The target is a DUF7907 domain-containing protein from Colletotrichum.

Target sequence: MKTASVLALLGVTSATAQFTNQTKPFWLKFSPTNDSSVVTYLASCHSGAGQAGLCPETGGSSHTQYFLNETQSDYQGHILGALTWDQPIGNGNPISSGMNLSPQLVSNGAIPIFSPGDSALFTLGFDENEALFIATNADDSRAAPNAPNYSLEAYYRWHVCWTFVGNYFYKSLVWVTAGAPSNP

Starting binder: MAPELRAAFDEARRTGSATIRFNDRTVFIVRKGRSSRARIAAAKLLDDDDPNDYYRPVVIIDLDSERQLRFAEIMLEQPIERVRVEAEPA

In silico complex, binder last:
Amino acid sequence: MKTASVLALLGVTSATAQFTNQTKPFWLKFSPTNDSSVVTYLASCHSGAGQAGLCPETGGSSHTQYFLNETQSDYQGHILGALTWDQPIGNGNPISSGMNLSPQLVSNGAIPIFSPGDSALFTLGFDENEALFIATNADDSRAAPNAPNYSLEAYYRWHVCWTFVGNYFYKSLVWVTAGAPSNP
Amino acid sequence: MAPELRAAFDEARRTGSATIRFNDRTVFIVRKGRSSRARIAAAKLLDDDDPNDYYRPVVIIDLDSERQLRFAEIMLEQPIERVRVEAEPA
Repeated sequence: MKTASVLALLGVTSATAQFTNQTKPFWLKFSPTNDSSVVTYLASCHSGAGQAGLCPETGGSSHTQYFLNETQSDYQGHILGALTWDQPIGNGNPISSGMNLSPQLVSNGAIPIFSPGDSALFTLGFDENEALFIATNADDSRAAPNAPNYSLEAYYRWHVCWTFVGNYFYKSLVWVTAGAPSNP
Repeated sequence: MAPELRAAFDEARRTGSATIRFNDRTVFIVRKGRSSRARIAAAKLLDDDDPNDYYRPVVIIDLDSERQLRFAEIMLEQPIERVRVEAEPA
């Protein structure tokens, strides 16, 4: 009775779907680059305004579960995607919140912030050692024409330091960008 | 405050600018009228960096901004540590 609709659906299905798969849940952890024996887990921390940061875990009996929402893009066979967590909301099902990087005024250290909606960075991946990287063909602090027009490269510019977000002073994971502070 | 950091702030107050490497950061301290030059200098530093330059954290402090001075004095005394982030199956 509706066999004609099948041909129209084939013409509409596109390889441009933003996310094709979601990983099983995982935890995030970090070590100093000069001491892999020191391991600390990362957690989603309150950063106000319905947002969460990415912070050293300060206790509890279970770790925060993260997901990678996978795209069709890869870097050297490692699938790229958006890092998400299921953010609790007071009266309903959790909402999937994706991570982006928020620039600081005085520093080239950008702050990871999870929020709902379409603003998530989707060029995150894990290498053969499960290490988190960002793939980019441009300095993430520079716009054209100064940005390179070359192939993707993986960068591992993660740091931990005390920082300010709004009125909150806390220890956070940060990404050191390749460029100068945007708003000194 | 560490003496070398204090000296850098004092130099910037006298001359309008100073640059120091402190706690694994490169710190540009300038007056408001020199912020664009500091951004250009910072951009050149970062653009010329070796791919192995893992201490590229940069801070630009505007001496004419009380808020930036307070953030800088607190933040610059706090260490920054390069880390590797890994996934582990839940």

All structures and outcomes here are computed predictions, not laboratory measurements.

## Mutant 1: Y54A+V58T+R82L

Y54A+V58T+R82L is expected to be a much weaker binder than the start. In a different pose, binder position 58 loses its hydrogen bonds to target Asn108. Position 82 leaves target Thr33, Tyr156 and His159 for the hydrophobic site at Leu132, Trp158 and Leu173, previously occupied by binder Val85. This suggests that the binder's last strand slips out of register, though no single edit can be blamed.

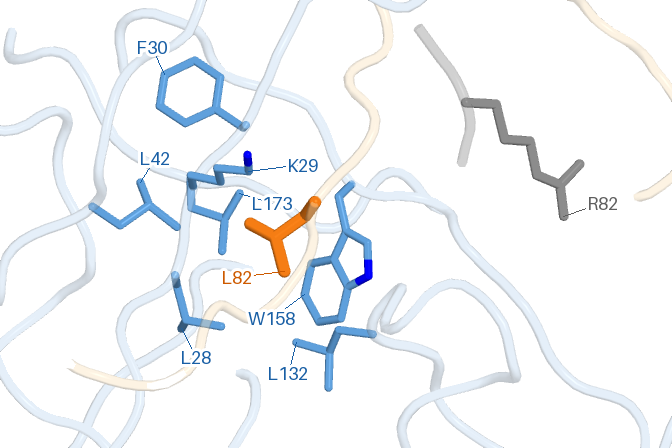
R82L near target Leu132, Trp158 and Leu173, with the old binder overlaid on the new pose, the old side chain gray, the new one orange and target residues blue. These views use one predicted model apiece and draw its polar contacts as dashes; a bond that most other predictions lack is treated as absent in the text.

## Mutant 2: L45P

With L45P, computed binding goes down. Neither residue makes lasting contact with the target, but neighboring binder Leu46 loses target Ala178 and Gly179, and binder Phe71 loses target Phe164. Proline lacks a backbone NH and may distort this strand, disturbing the interface indirectly.

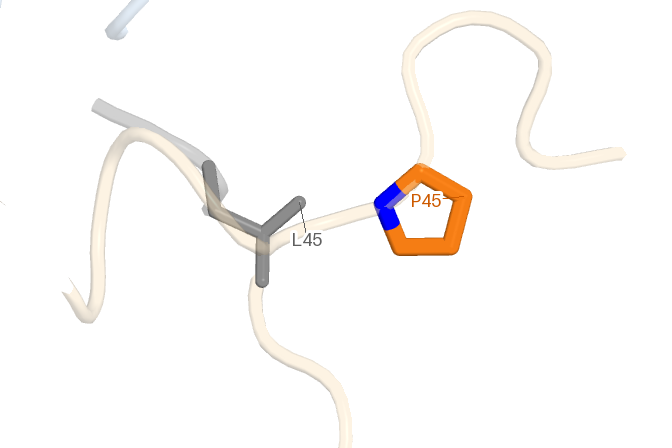
L45P, with the old binder overlaid on the new pose and no target residue near enough to draw.

## Mutant 3: Y54M+I74R+E86D

Y54M+I74R+E86D is expected to hurt. Binder position 74 trades target Phe169 for Trp162, while Met54 only grazes the target. The shorter Asp86 keeps its backbone pairing with target Lys29 but no longer reaches Glu130 or Ala131. Either that lost reach or the new charge among aromatic rings could contribute.

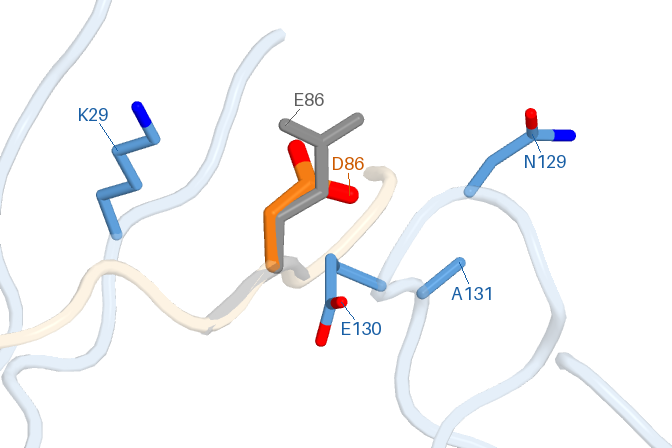
E86D with target Lys29, Asn129, Glu130 and Ala131.

## Mutant 4: L46T

Computed binding drops sharply with L46T. Binder Leu46 rests against target Ala178 and Gly179, a contact the smaller, more polar threonine does not keep. The pose shifts, and binder Val58 and Ile60 lose their backbone hydrogen bonds to target Asn108 and Val106. The leucine may brace that pairing in the starting pose.

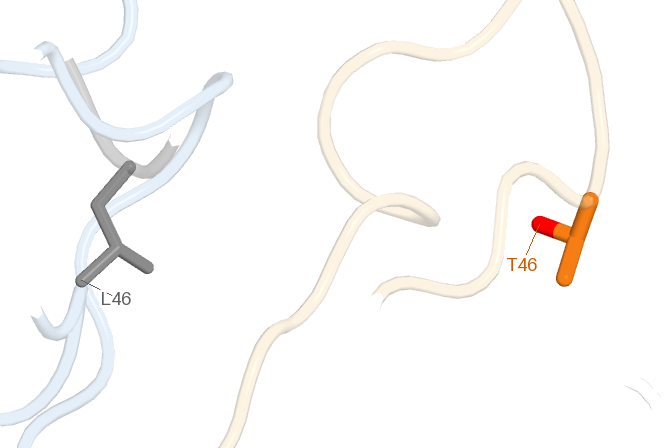
L46T, with the old binder superimposed on the new pose and no target residue within drawing range.

## Mutant 5: F71I+Q78L+R82Y

F71I+Q78L+R82Y is expected to hurt badly. All three positions keep their target partners: Phe164 for 71, Trp162 for 78, and Thr33, Tyr156 and His159 for 82. A few contacts come and go elsewhere, but they do not readily explain so large a drop.

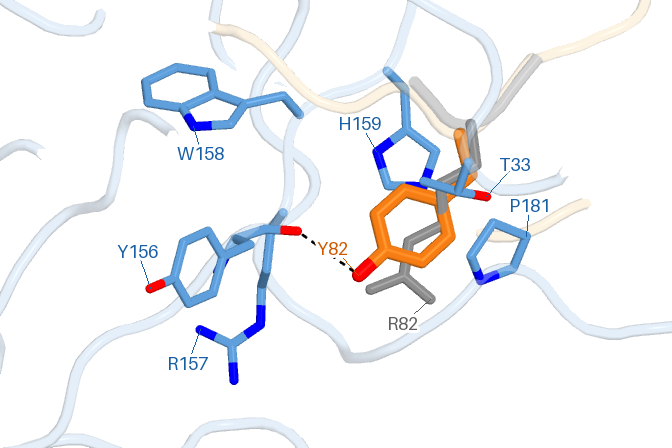
R82Y with target Thr33, Tyr156 and His159.

## Mutant 6: A42L+P57A+I60A

A42L+P57A+I60A is expected to help, and it becomes the running best, with all three edits carried forward. Binder Leu42 has no lasting target contact, Ala57 gives up target Val176, and Ala60 loses target Val106, Pro181 and Pro184.

The pose shifts, however, and binder Arg56 replaces Val58 in backbone pairing with target Asn108. Binder Tyr54 and Arg56 also gain backbone hydrogen bonds to target Asn108 and Ser107, respectively. The benefit may come from this realignment of the strand.

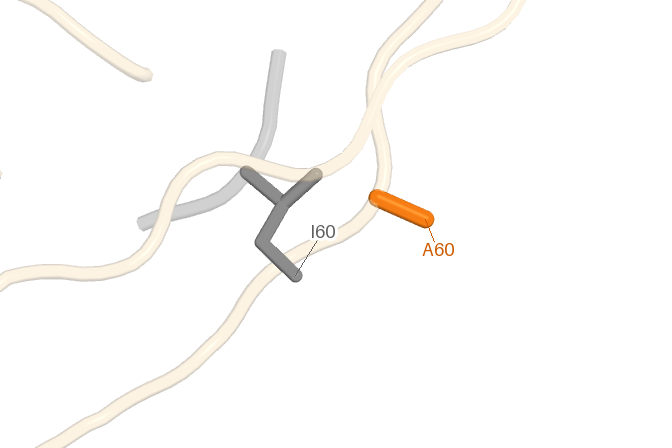
I60A, with the old binder overlaid on the new pose and no target residue near enough to show.

## Mutant 7: A57P

Restoring proline with A57P sends computed binding far down. Binder Ala57 only brushes target Val106 and Ser107, and proline still brushes Ser107. Next door, though, binder Arg56 loses its backbone pairing with target Asn108. Proline's constrained backbone probably suits the new alignment poorly, which argues that alanine here matters to the running best.

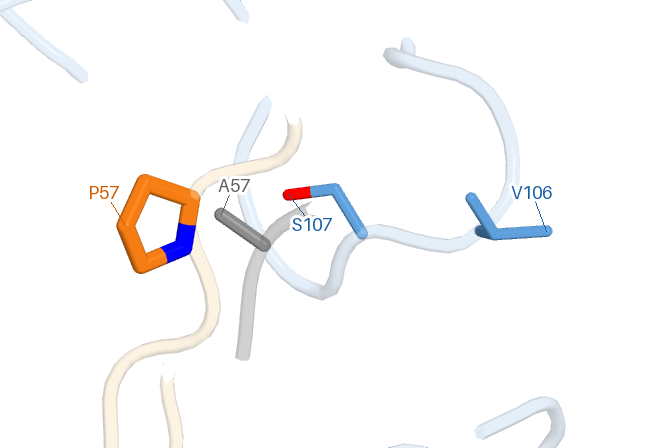
A57P beside target Val106 and Ser107.

## Mutant 8: V58Y+A87R+A90L

V58Y+A87R+A90L is expected to be a far weaker binder. Locally, each edit adds something: Tyr58 pairs with the backbone of target Val106, Arg87 forms a salt bridge with target Glu130, and Leu90 reaches target Gln65. Elsewhere, binder Val59 loses target Phe164 and binder Ile74 loses target Trp162. The larger side chains may be accommodated at the expense of the wider fit.

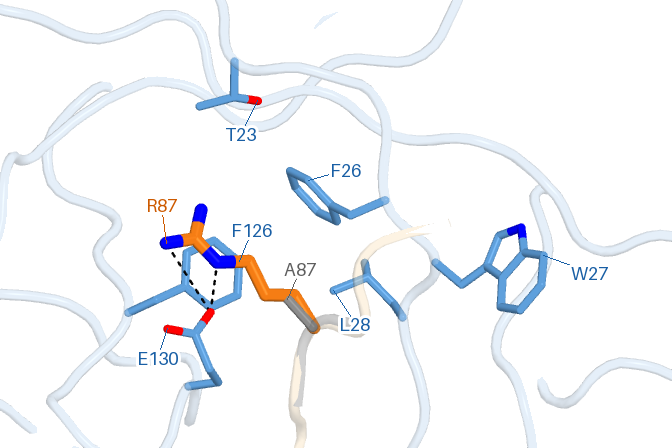
A87R with target Phe26, Phe126 and Glu130.

## Mutant 9: Y54K

Y54K alone is expected to hurt a great deal. The backbone hydrogen bond to target Asn108 survives, while binder Met75 loses target Phe164. The contacts explain little here, although tyrosine may support the binder's strand better than a flexible, charged lysine does.

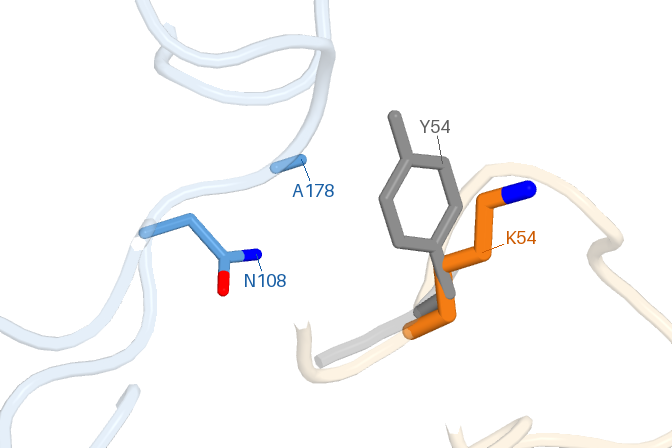
Y54K with target Asn108 and Ala178.

## Mutant 10: D50E+F71Y+R84E

Computed binding falls steeply for D50E+F71Y+R84E. Binder position 50 loses only glancing contacts, Tyr71 keeps target Phe164 and Phe169 and adds Asn167, and Glu84 retains target Ser31 and Ala131. Binder Met75 again loses target Phe164. Reversing the charge at 84 near target Asp127 could be unfavorable, but that effect is not isolated.

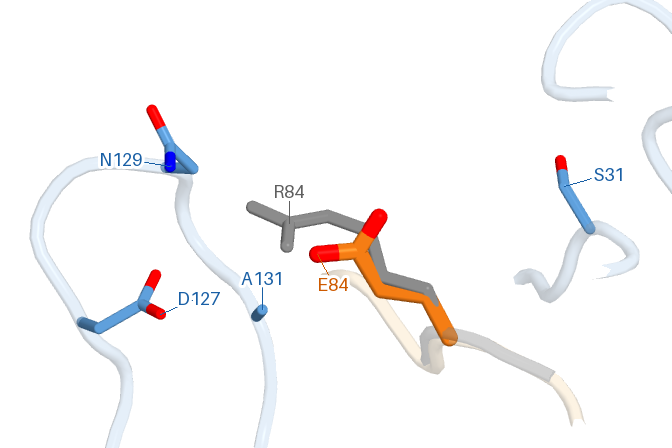
R84E with target Ser31, Asp127, Asn129 and Ala131.

## Mutant 11: I74T

I74T is expected to make a much weaker binder. In the running best, binder Ile74 lies against target Trp162 and Phe169, whereas threonine holds neither. Binder Val59 also loses target Phe164. A smaller, polar side chain seems unable to cover these aromatic rings as isoleucine does.

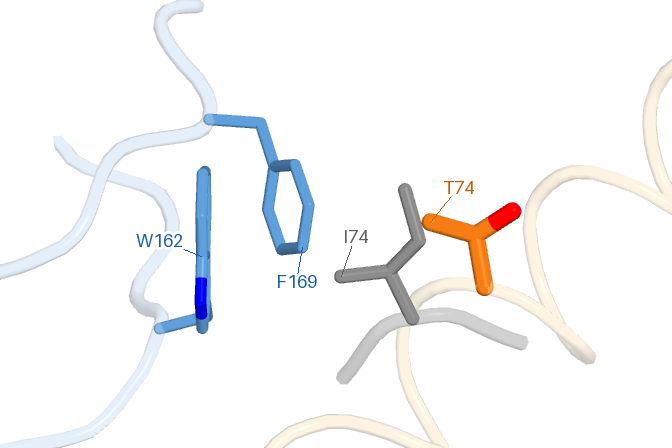
I74T with target Trp162 and Phe169.

## Mutant 12: V59A+M75F+E86V

With V59A+M75F+E86V, computed binding goes down heavily. Binder Val86 keeps the glutamate's partners, but Ala59 loses target Phe164, and Phe75 retains only target Phe169 where methionine also reached Trp162 and Phe164. Binder Phe71 and Ile74 lose aromatic contacts too. The damage centers on this patch, where a flexible methionine may fit better than a rigid ring.

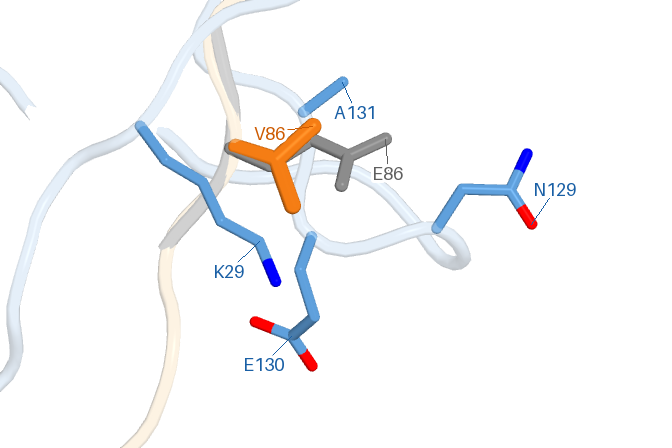
E86V with target Lys29, Asn129, Glu130 and Ala131.

## Mutant 13: D53I+E81M+A87F

D53I+E81M+A87F is expected to hurt severely. Binder position 53 loses target Gly179, while Met81 and Phe87 add contact with target Val160 and Glu130, respectively. Binder Ile74 and Met75 lose their respective contacts with target Phe169 and Phe164. As in mutant 8, a bulkier residue at 87 accompanies losses on the aromatic patch, though other edits are present both times.

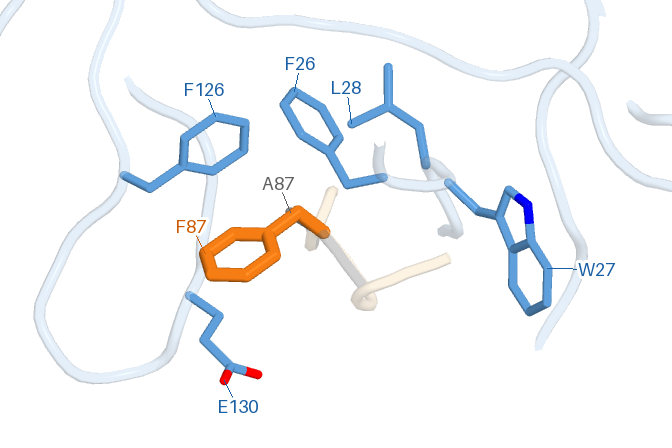
A87F with target Phe26, Phe126 and Glu130.

## Mutant 14: F71H

Computed binding goes up with F71H, so this edit joins the running best. Binder His71 sits against target Phe164 and Phe169 just as phenylalanine did, so the contacts do not explain the gain. One possibility is that a smaller, more polar ring preserves the aromatic packing while tolerating solvent better.

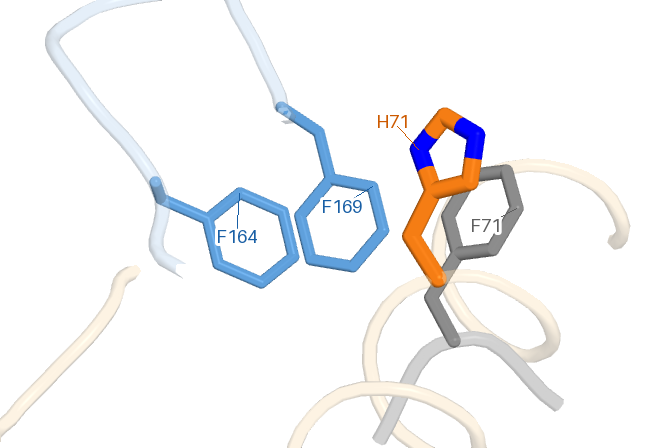
F71H with target Phe164 and Phe169.

## Mutant 15: E81S

E81S is expected to be a much weaker binder than the new running best. Binder Ser81 keeps the backbone pairing with target Val160 but loses glutamate's contact with target Pro32. Serine is probably too short to reach it, suggesting that backbone pairing alone is not enough here.

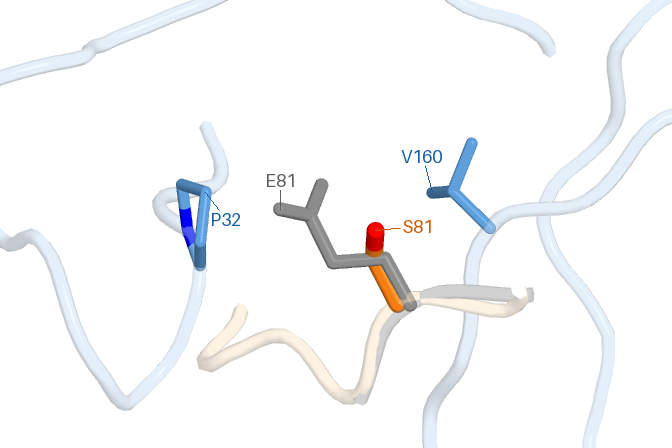
E81S with target Pro32 and Val160.

## Mutant 16: I61A+H71F+E88Q

I61A+H71F+E88Q lowers computed binding greatly. Binder Ala61 loses target Phe164, as does nearby binder Val59. Gln88 keeps its contacts with target Trp27 and Tyr41, but its link to target Lys29 changes from a salt bridge to a hydrogen bond. H71F also undoes a favorable edit, so all three could contribute.

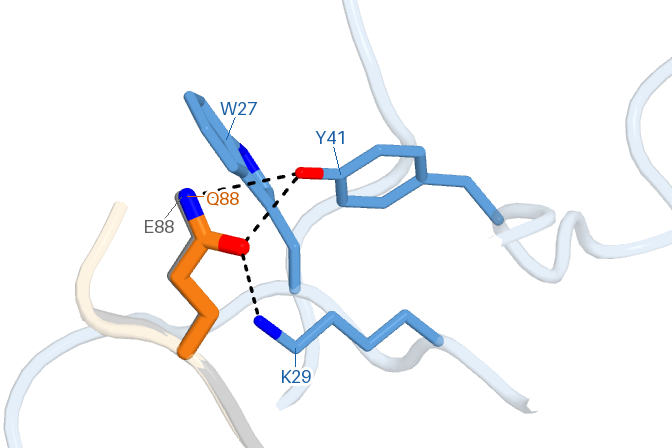
E88Q with target Trp27, Lys29 and Tyr41.

## Mutant 17: L42A+A57P+H71F

L42A+A57P+H71F is expected to hurt badly. Binder position 42 stays off the target, 57 still grazes target Ser107, and 71 keeps its aromatic partners. However, binder Ile74 loses target Trp162 and binder Met75 loses target Phe164. The result agrees with the single edits at 57 and 71, leaving the role of 42 unresolved.

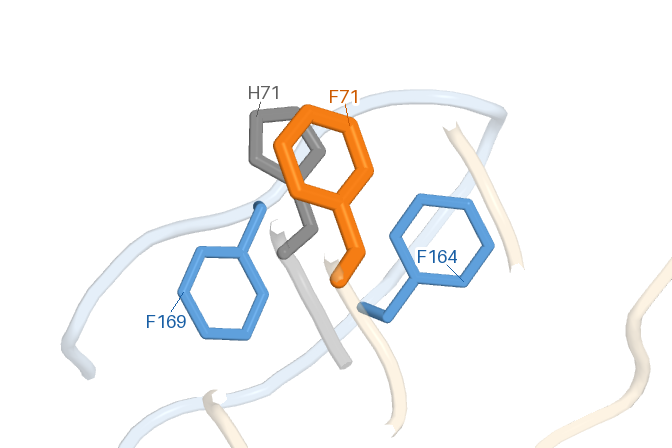
H71F with target Phe164 and Phe169.

## What the predictions favor

The overall best is mutant 14, carrying A42L+P57A+I60A+F71H. It is expected to be a much stronger binder than the start, and its interface is predicted with confidence.

Final binder: MAPELRAAFDEARRTGSATIRFNDRTVFIVRKGRSSRARIALAKLLDDDDPNDYYRAVVAIDLDSERQLRHAEIMLEQPIERVRVEAEPA

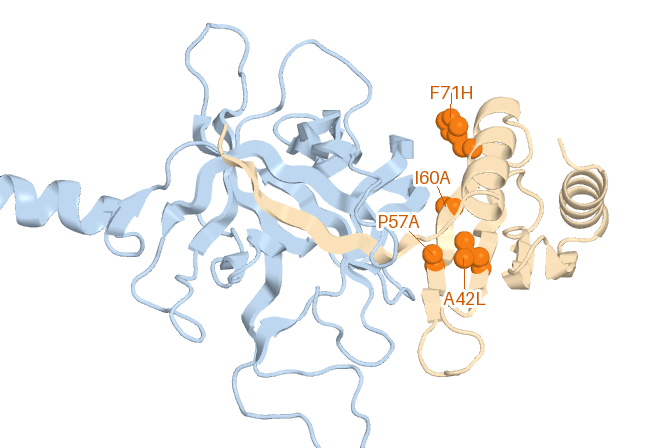
The final complex, with the target pale blue, the binder pale orange and side chains that differ from the start as orange spheres.

The predictions favor a binder strand, residues 81 to 88, that pairs with target backbone along both edges. Binder Val83 and Val85 supply hydrophobic side chains around target Trp158, and Arg82 lies against target Thr33 and His159. Position 81 appears to need enough length to reach target Pro32. Small Ala87 beside target Phe26 and Phe126, and acidic Glu88 beside target Lys29, look worth keeping, though that evidence comes from combined edits.

The target's aromatic patch of Trp162, Phe164 and Phe169 favors hydrophobic cover from binder Val59, Ile61, Ile74 and Met75, with histidine preferred over phenylalanine at 71. The target loop from Val106 to Asn108 is held largely through backbone hydrogen bonds, with tyrosine favored over lysine at binder position 54 and alanine over proline at 57.

The predictions argue against proline at binder strand positions 45 and 57, a small polar residue at 74, and a short one at 81. They also disfavor added bulk that gains a local contact while loosening the binder's hold on the aromatic patch.